Swapping side chains on a minibinder against a Glycomyces CGNR zinc finger protein

The target was a zinc finger CGNR domain-containing protein from Glycomyces, possibly just one domain of it.

Target sequence: MAITRPLSGEPLPLDLLDTVWMSNGAPFDMFGVPGALRDWLDGHDLPADAPEAEVREHLTEARESIRAVLQREEGGEARLNAVLAHGTRRLQLFEGRPAAVDEVDDPARLPGWRCAVEFLDLFERKADRIRKCANHECILWYLDTTRNGSRRWHSMETCGNRAKAVRYHQRHA

Starting binder: NKKKKKKKIAKYLVKLVRRKLRKIQYLIVKKIWKKYGKGTEKSKALIRIVSQVLNNIYFKLRNKIERKFKKN

Modelled complex:
């Protein structure tokens, strides 16, 4: 596969947001590329034996509901709660080992539902460290793990330097 | 070296078992939808039961595989 993601390796819900990025002034959604959705799901150990188009639809809705919450869009809470309402997580021990069971009312919804649940956990624990890249032309999200919370860009080399170059050019144009 | 190889094989087999069980689950879910209608309370309840049964089978097989490759 010839897709080079500008940011990967973030926690699952943020890695999901980062399946869309700005390229040549327009959003690029990697899930539109043949095979990319399957590869992404496999990389996260997320099952998707339902039809690919249905998985993509529900995963996209989960992605956009998370984005809406983080961007404080009107209705974002209701959108995310609608996604969450399709499943439950039952905690258990099975033969002495933790064995939580995630149940959804439609198998095609499981990947998106898992992302929404993990977003709630991340949001509860680290909401103040969930950051959008400071470059206004960038839409990527990351978790700031620096000691003093000082990370501003997903990559200084790409987005940080681009943002500084834009300000310099505007002053001297 | 031998322990790392065995751990990788066990992890791969567990992933294969999970994928096979998920395929079976989807086939059963399709039959439930055809008989009782997608989105009905009856179909949702049956899908939960199927999920519980198949997940318990998965955990039993996972534990058996991991024990076999951990011990020898």
């Amino acid at each position: 596969m010839a897709i080079t993601r500008p940011l990967s390796g973030e926690p699952l819900p943020l890695d999901l947001l980062d399946t869309v990025w700005m390229s040549n002034g327009a959003p690029f959604d990697m899930f539109g590329v043949p095979g990319a959705l399957r590869d992404w799901l496999d990389g996260h150990d997320l099952p998707a034996d339902a039809p690919e188009a249905e998985v993509r639809e529900h995963l996209t809705e989960a992605r956009e509901s998370i984005r809406a919450v983080l961007q404080r869009e009107e209705g974002g809470e209701a959108r995310l709660n609608a996604v969450l309402a399709h499943g439950t997580r039952r905690l258990q021990l099975f033969e002495g080992r933790p064995a939580a069971v995630d149940e959804v009312d439609d198998p095609a919804r499981l990947p998106g539902w898992r992302c929404a649940v993990e977003f709630l956990d991340l949001f509860e624990r680290k909401a103040d460290r969930i950051r959008k890249c400071a470059n206004h032309e960038c839409i990527l999200w990351y978790l700031d793990t620096t000691r003093n919370g000082s990370r501003r860009w997903h990559s200084m080399e790409t987005c940080g330097n681009r943002a500084k170059a834009v300000r310099y050019h505007q002053r001297h144009a | 070296n031998k322990k790392k190889k065995k751990k990788k094989i066990a992890k791969y087999l567990v992933k294969l078992v999970r994928r096979k069980l998920r395929k079976i689950q989807y086939l059963i879910v399709k039959k439930i939808w055809k008989k009782y209608g997608k989105g009905t309370e009856k179909s949702k309840a049956l899908i939960r039961i199927v999920s519980q049964v198949l997940n318990n089978i998965y955990f039993k097989l996972r534990n058996k595989i991991e024990r076999k490759f951990k011990k020898n």

Every structure and every effect on binding below was predicted by computer, not measured.

1. K15R changed Lys15, on the binder's first helix, which formed a salt bridge with the target's Asp45. Binding was predicted to be essentially unaffected, so the starting design remained the baseline, meaning the best so far. Arginine kept the bridge and also packed against Asp45, suggesting that either positive side chain would serve.

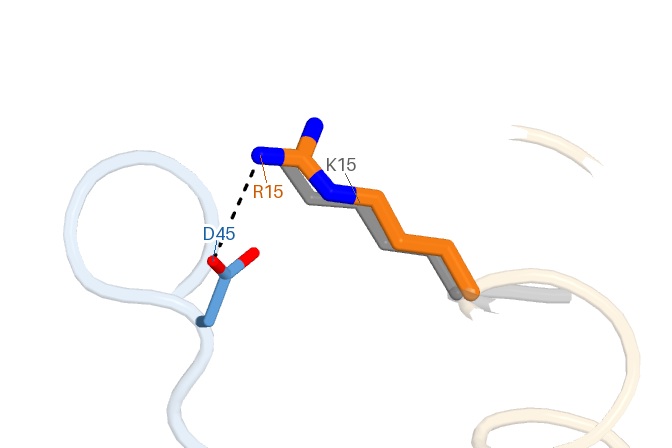
K15R beside the target's Asp45, with the old side chain gray, the new one orange and target residues blue. The close-ups each come from a single predicted structure, whose polar contacts are dashed; the text follows the consensus of the predictions, so the two can differ.

2. F59L replaced a ring on the second helix that lay against the target's Phe94, Ala99 and Val101. The swap produced no net change in modelled binding and was not kept. Leucine gave up Val101 but still covered Phe94 and Ala99, so this hydrophobic patch apparently did not require an aromatic partner.

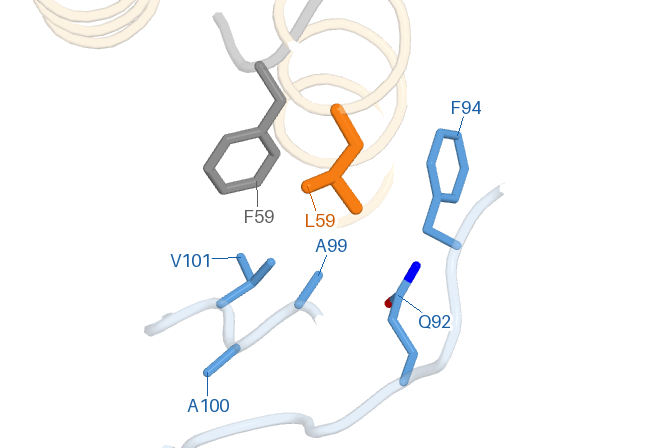
F59L with the target's Gln92, Phe94, Ala99, Ala100 and Val101.

3. S51A removed the hydroxyl from a second-helix serine that rested on the target's Glu103. The computed verdict was an improved binder, which became the baseline. Alanine kept that contact, while binder Asn56 gained a hydrogen bond to target Gln92 and binder Arg67 a salt bridge to target Glu95. Alanine favors helices and costs less to bury, which may have helped this helix settle.

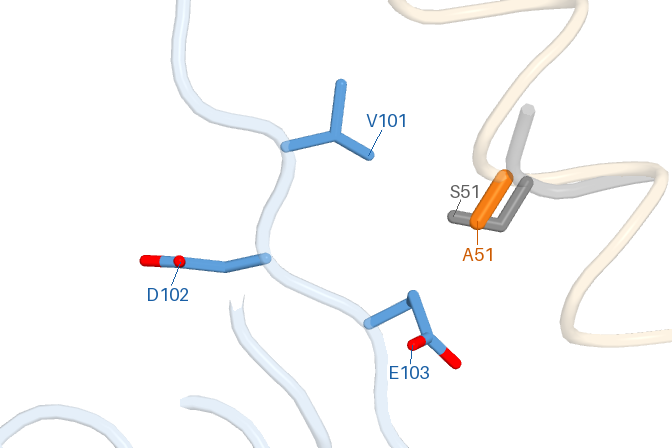
S51A near the target's Val101, Asp102 and Glu103.

4. F59V returned to Phe59, which now covered the target's Phe94, Ala99, Ala100 and Val101. The mutant's affinity was estimated to be lower than the baseline's. Valine only grazed Ala99, and binder Asn63 lost its hydrogen bond to target Glu95. Since leucine had been tolerated, valine was probably too short to reach the patch.

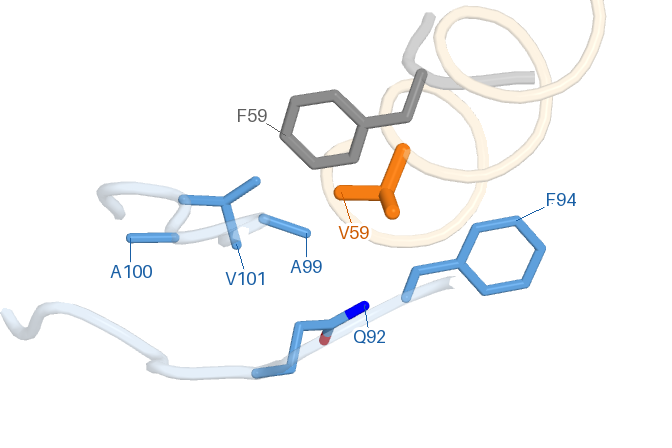
F59V with the target's Gln92, Phe94, Ala99, Ala100 and Val101.

5. R62D reversed a second-helix charge that sat near the target's likewise positive Arg97. One would have expected this mutant, from the modelling, to bind about as tightly as the baseline, which stayed. Aspartate hardly reached Arg97, and contacts elsewhere came and went. Any relief from repulsion seemed small or was offset.

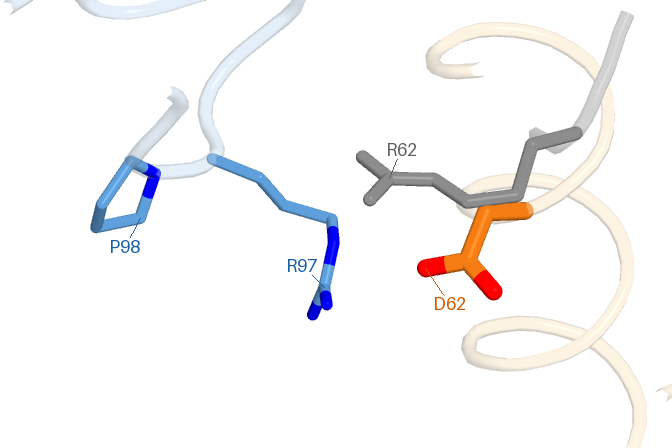
R62D beside the target's Arg97 and Pro98.

6. A51E+F59K+R62K changed Ala51 against the target's Glu103, Phe59 on the patch around target Phe94, and Arg62 near target Arg97. Binding was predicted to be strongly disfavored, and no reliable pose emerged. An acid facing a glutamate and a charge on a hydrophobic patch were both plausible culprits, but neither was tested alone.

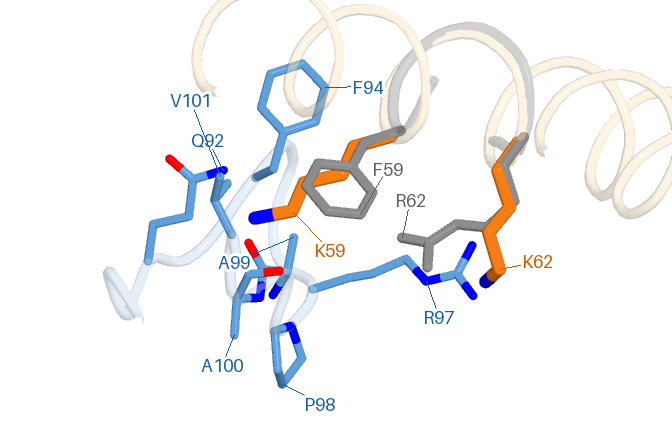
F59K and R62K laid onto the baseline's pose, with the target's Gln92, Phe94, Arg97, Pro98, Ala99, Ala100 and Val101.

7. N56D charged a second-helix residue that hydrogen-bonded to the target's Gln92 and packed against its Phe94. The swap produced a loss in predicted binding. Aspartate made only faint contact with either. Although similar in shape to asparagine, it cannot donate a side-chain hydrogen bond, and its charge probably sat poorly beside the ring.

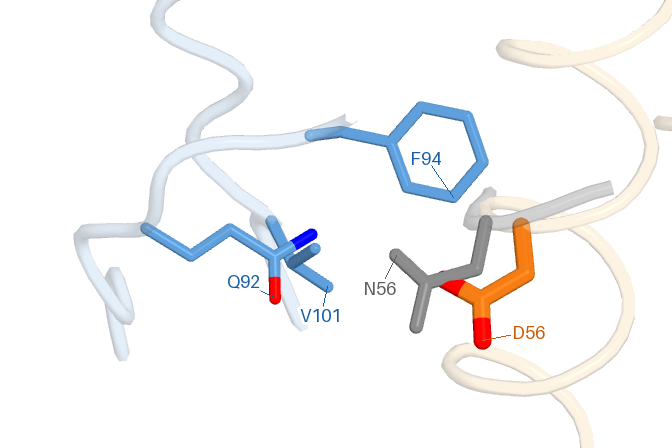
N56D near the target's Gln92, Phe94 and Val101.

8. V29L enlarged a first-helix valine that sat against the target's Pro107. The computed verdict was a badly impaired binder. The model could not place it with confidence, leaving no contacts to inspect. A snug fit against the rigid proline might have left no room for an extra carbon.

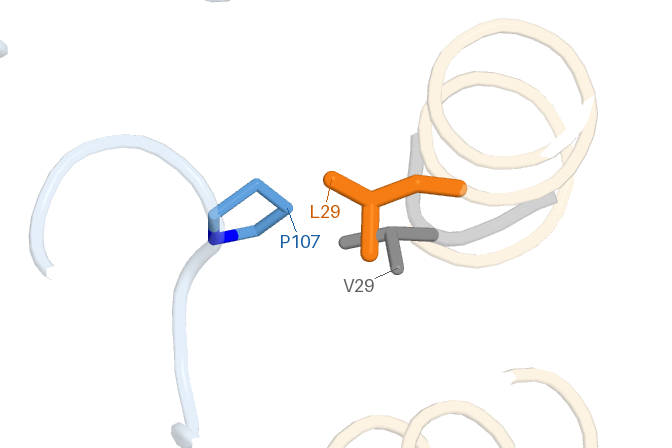
V29L next to the target's Pro107.

9. K15R+Y26F+R48E altered Lys15, now just brushing the target's Asp45; Tyr26, packed on target Asp49, Ala50, Pro51 and Pro107; and Arg48, salt-bridged to target Glu103. Affinity was estimated to be far below the baseline's, with no dependable pose. K15R alone had been harmless earlier, so suspicion fell on the lost tyrosine hydroxyl, the new acid facing Glu103, or both.

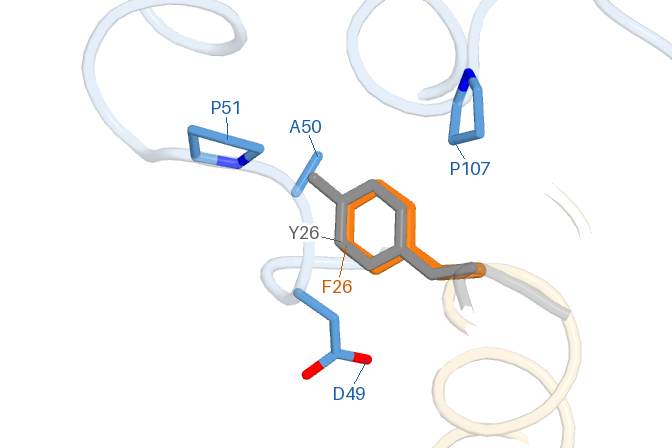
Y26F with the target's Asp49, Ala50, Pro51 and Pro107.

10. V29M put a long, flexible side chain where valine met the target's Pro107. The prediction was for much weaker binding, again without a trustworthy pose. Leucine and methionine were both hydrophobic, so the site seemed to depend on valine's compact, branched shape as well as its greasiness.

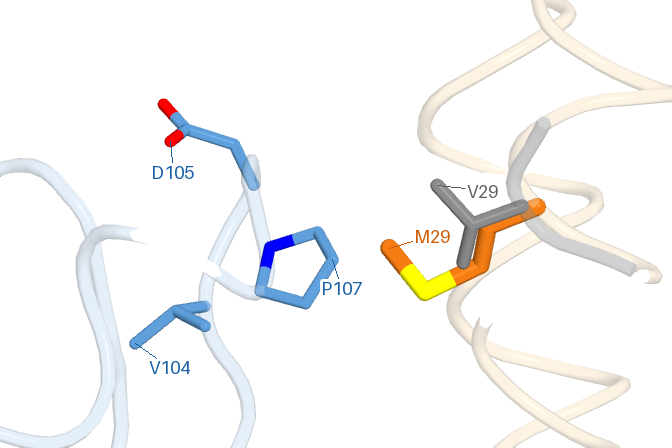
V29M near the target's Val104, Asp105 and Pro107.

11. R22Y replaced a first-helix arginine that bonded to the target's Asp45 through both backbone and side chain and packed on its Pro47, but lay near its positive Arg114. Modelled binding was favored, and the mutant became the baseline. Tyrosine packed on Pro47 and Leu110 and hydrogen-bonded to Arg114, while binder Lys15 gained a hydrogen bond to the backbone of target Asp42. Broader packing and turning a repulsion into a bond likely outweighed the lost salt bridge.

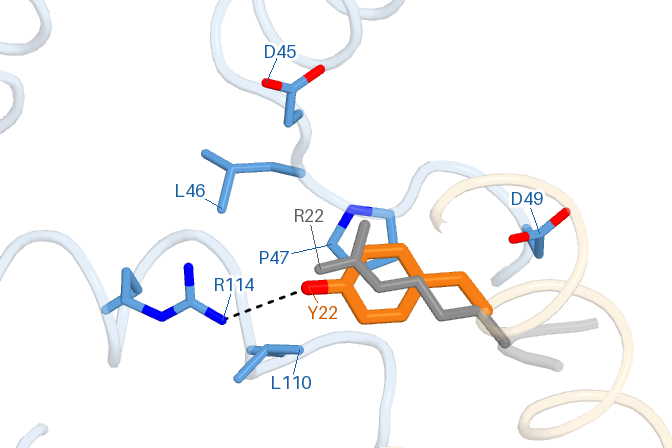
R22Y among the target's Asp45, Leu46, Pro47, Asp49, Leu110 and Arg114.

12. K15R came up again, with Lys15 now bridging the target's Asp42 and Asp45 and bonding to the Asp42 backbone. It produced no real change in predicted binding and was not adopted. Arginine kept the backbone bond and the Asp45 bridge, trading the Asp42 bridge for packing on Asp45, apparently an even exchange.

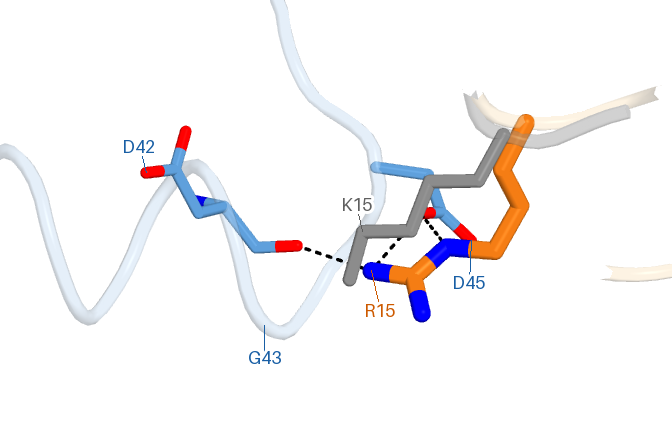
K15R with the target's Asp42, Gly43 and Asp45.

13. K15V+R18K+K23I changed three first-helix residues: Lys15 at the target's Asp42 and Asp45, Arg18 near its Arg114, and Lys23 against its Asp49. The computed verdict was a much poorer binder. Valine scarcely touched Asp45, although Lys18 took over that salt bridge while staying near Arg114, and Ile23 still packed on Asp49. Removing positive charge from this acidic stretch might have hurt, but the contacts did not single out one swap.

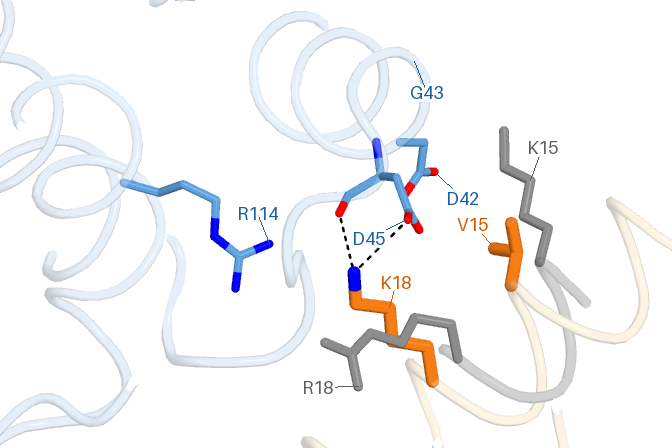
K15V and R18K with the target's Asp42, Gly43, Asp45 and Arg114.

14. V14I+I47R+K60S involved Val14, which had no stable target contact; Ile47, which skimmed the target's Glu103, Val104 and Asp105; and Lys60, which lay on its Phe94. Affinity was estimated to be higher, and all three swaps entered the baseline. Arg47, on the second helix, packed on Glu103 and Asp105, salt-bridged Glu103 and hydrogen-bonded to the Val104 backbone. Ser60 still touched Phe94, and Ile14 stayed clear of the target. Arginine's match to that acidic segment was the likeliest explanation, though it was never isolated.

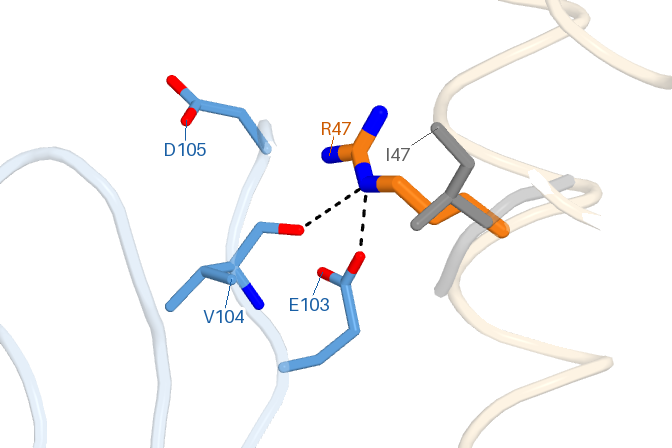
I47R against the target's Glu103, Val104 and Asp105.

15. K15R+E41P+K70S swapped Lys15, still engaging the target's Asp42 and Asp45, plus two second-helix residues with no lasting target contact. The mutant was expected to bind about as tightly as the baseline, which stayed. Arg15 held Asp45 but let go of Asp42, suggesting that the Asp42 contacts were dispensable. Pro41 and Ser70 remained off the interface.

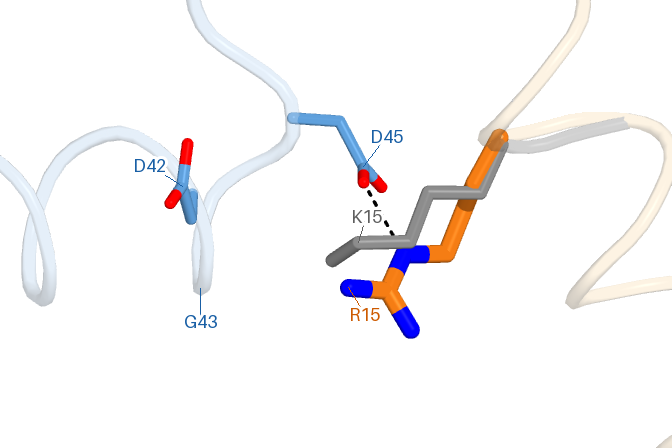
K15R beside the target's Asp42, Gly43 and Asp45.

16. K23S+S60N+E66R changed Lys23 against the target's Asp49, Ser60 against its Phe94, and Glu66, which salt-bridged its Arg97. Binding was predicted to be disfavored. Ser23 hydrogen-bonded to Asp49 and Asn60 still met Phe94, but Arg66 made no steady contact, and binder Asn63 lost its hydrogen bonds to target Glu95 and Arg97. The charge reversal opposite Arg97 was the leading suspect, although the other swaps could have contributed.

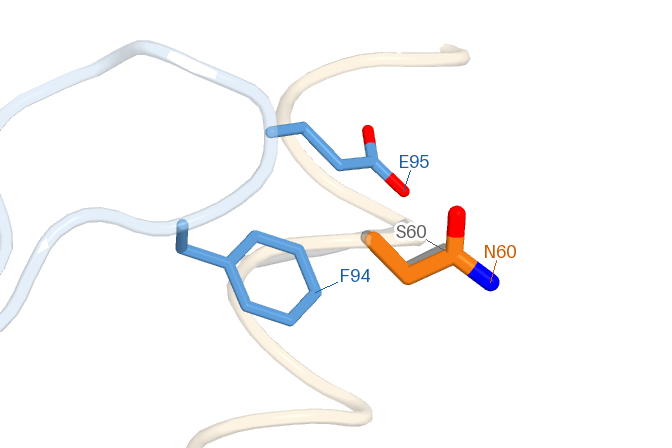
S60N near the target's Phe94 and Glu95.

17. L16I changed a first-helix leucine that had no consistent contact with the target. It produced no net change in computed binding and was left out. Isoleucine made no steady contact either, as was reasonable for a conservative swap away from the interface.

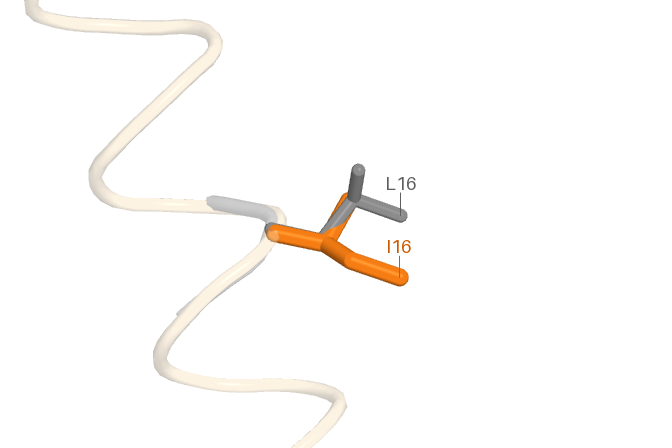
L16I, with no target residue close enough to be drawn.

18. R48F+R62F+R67Q removed three second-helix arginines: Arg48, now barely reaching the target's Thr88 and Glu103; Arg62, near its Arg97; and Arg67, grazing its Glu95. The predicted verdict was an impaired binder. Phe48 packed on target Arg90 and Val101, while Phe62 and Gln67 found no stable partner. Binder Lys38 and Glu66 lost their salt bridges to target Asp106 and Arg97, and the new packing perhaps could not compensate. No swap could be blamed individually.

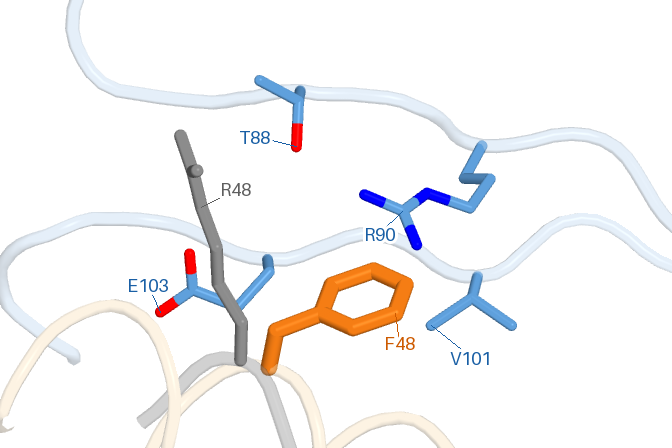
R48F with the target's Thr88, Arg90, Val101 and Glu103.

The best design overall was mutant 14, which carried V14I+R22Y+I47R+S51A+K60S. It was predicted to bind far better than the start, with a confidently modelled interface.

Final binder: NKKKKKKKIAKYLIKLVRRKLYKIQYLIVKKIWKKYGKGTEKSKALRRIVAQVLNNIYFSLRNKIERKFKKN

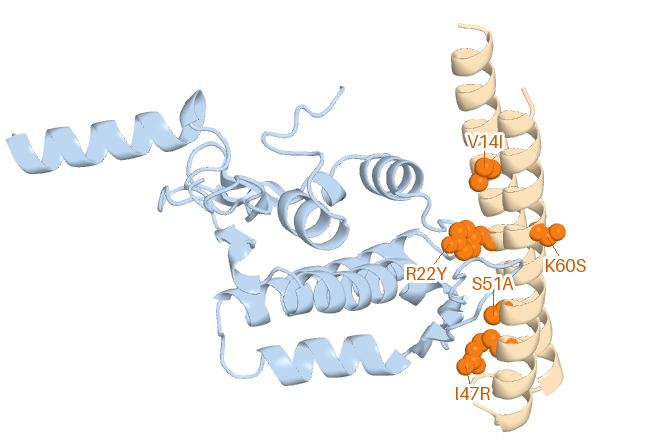
The final complex, with the target pale blue, the binder pale orange and the side chains that differ from the start as orange spheres.

On the binder's first helix, the predictions favored lysine or arginine at 15 for the target's Asp45, tyrosine at 22 for its Pro47, Leu110 and Arg114, and compact valine at 29 against its Pro107. Binder Tyr26 and Trp33 also packed around that proline, though neither was tested alone.

On the second helix, they favored alanine at 51 against the target's Glu103, neutral asparagine at 56 for its Gln92, and phenylalanine or leucine at 59 over its Phe94 and Ala99. Arginine at 47 for target Glu103 and glutamate at 66 for target Arg97 also looked useful, on the evidence of combined swaps.

The clearest things to avoid were longer side chains at 29, a short one at 59 and an acid at 56. More tentatively, the predictions argued against acids facing target Glu103, a charge at 59, and stripping positive residues from opposite the target's Asp42 to Asp49 stretch.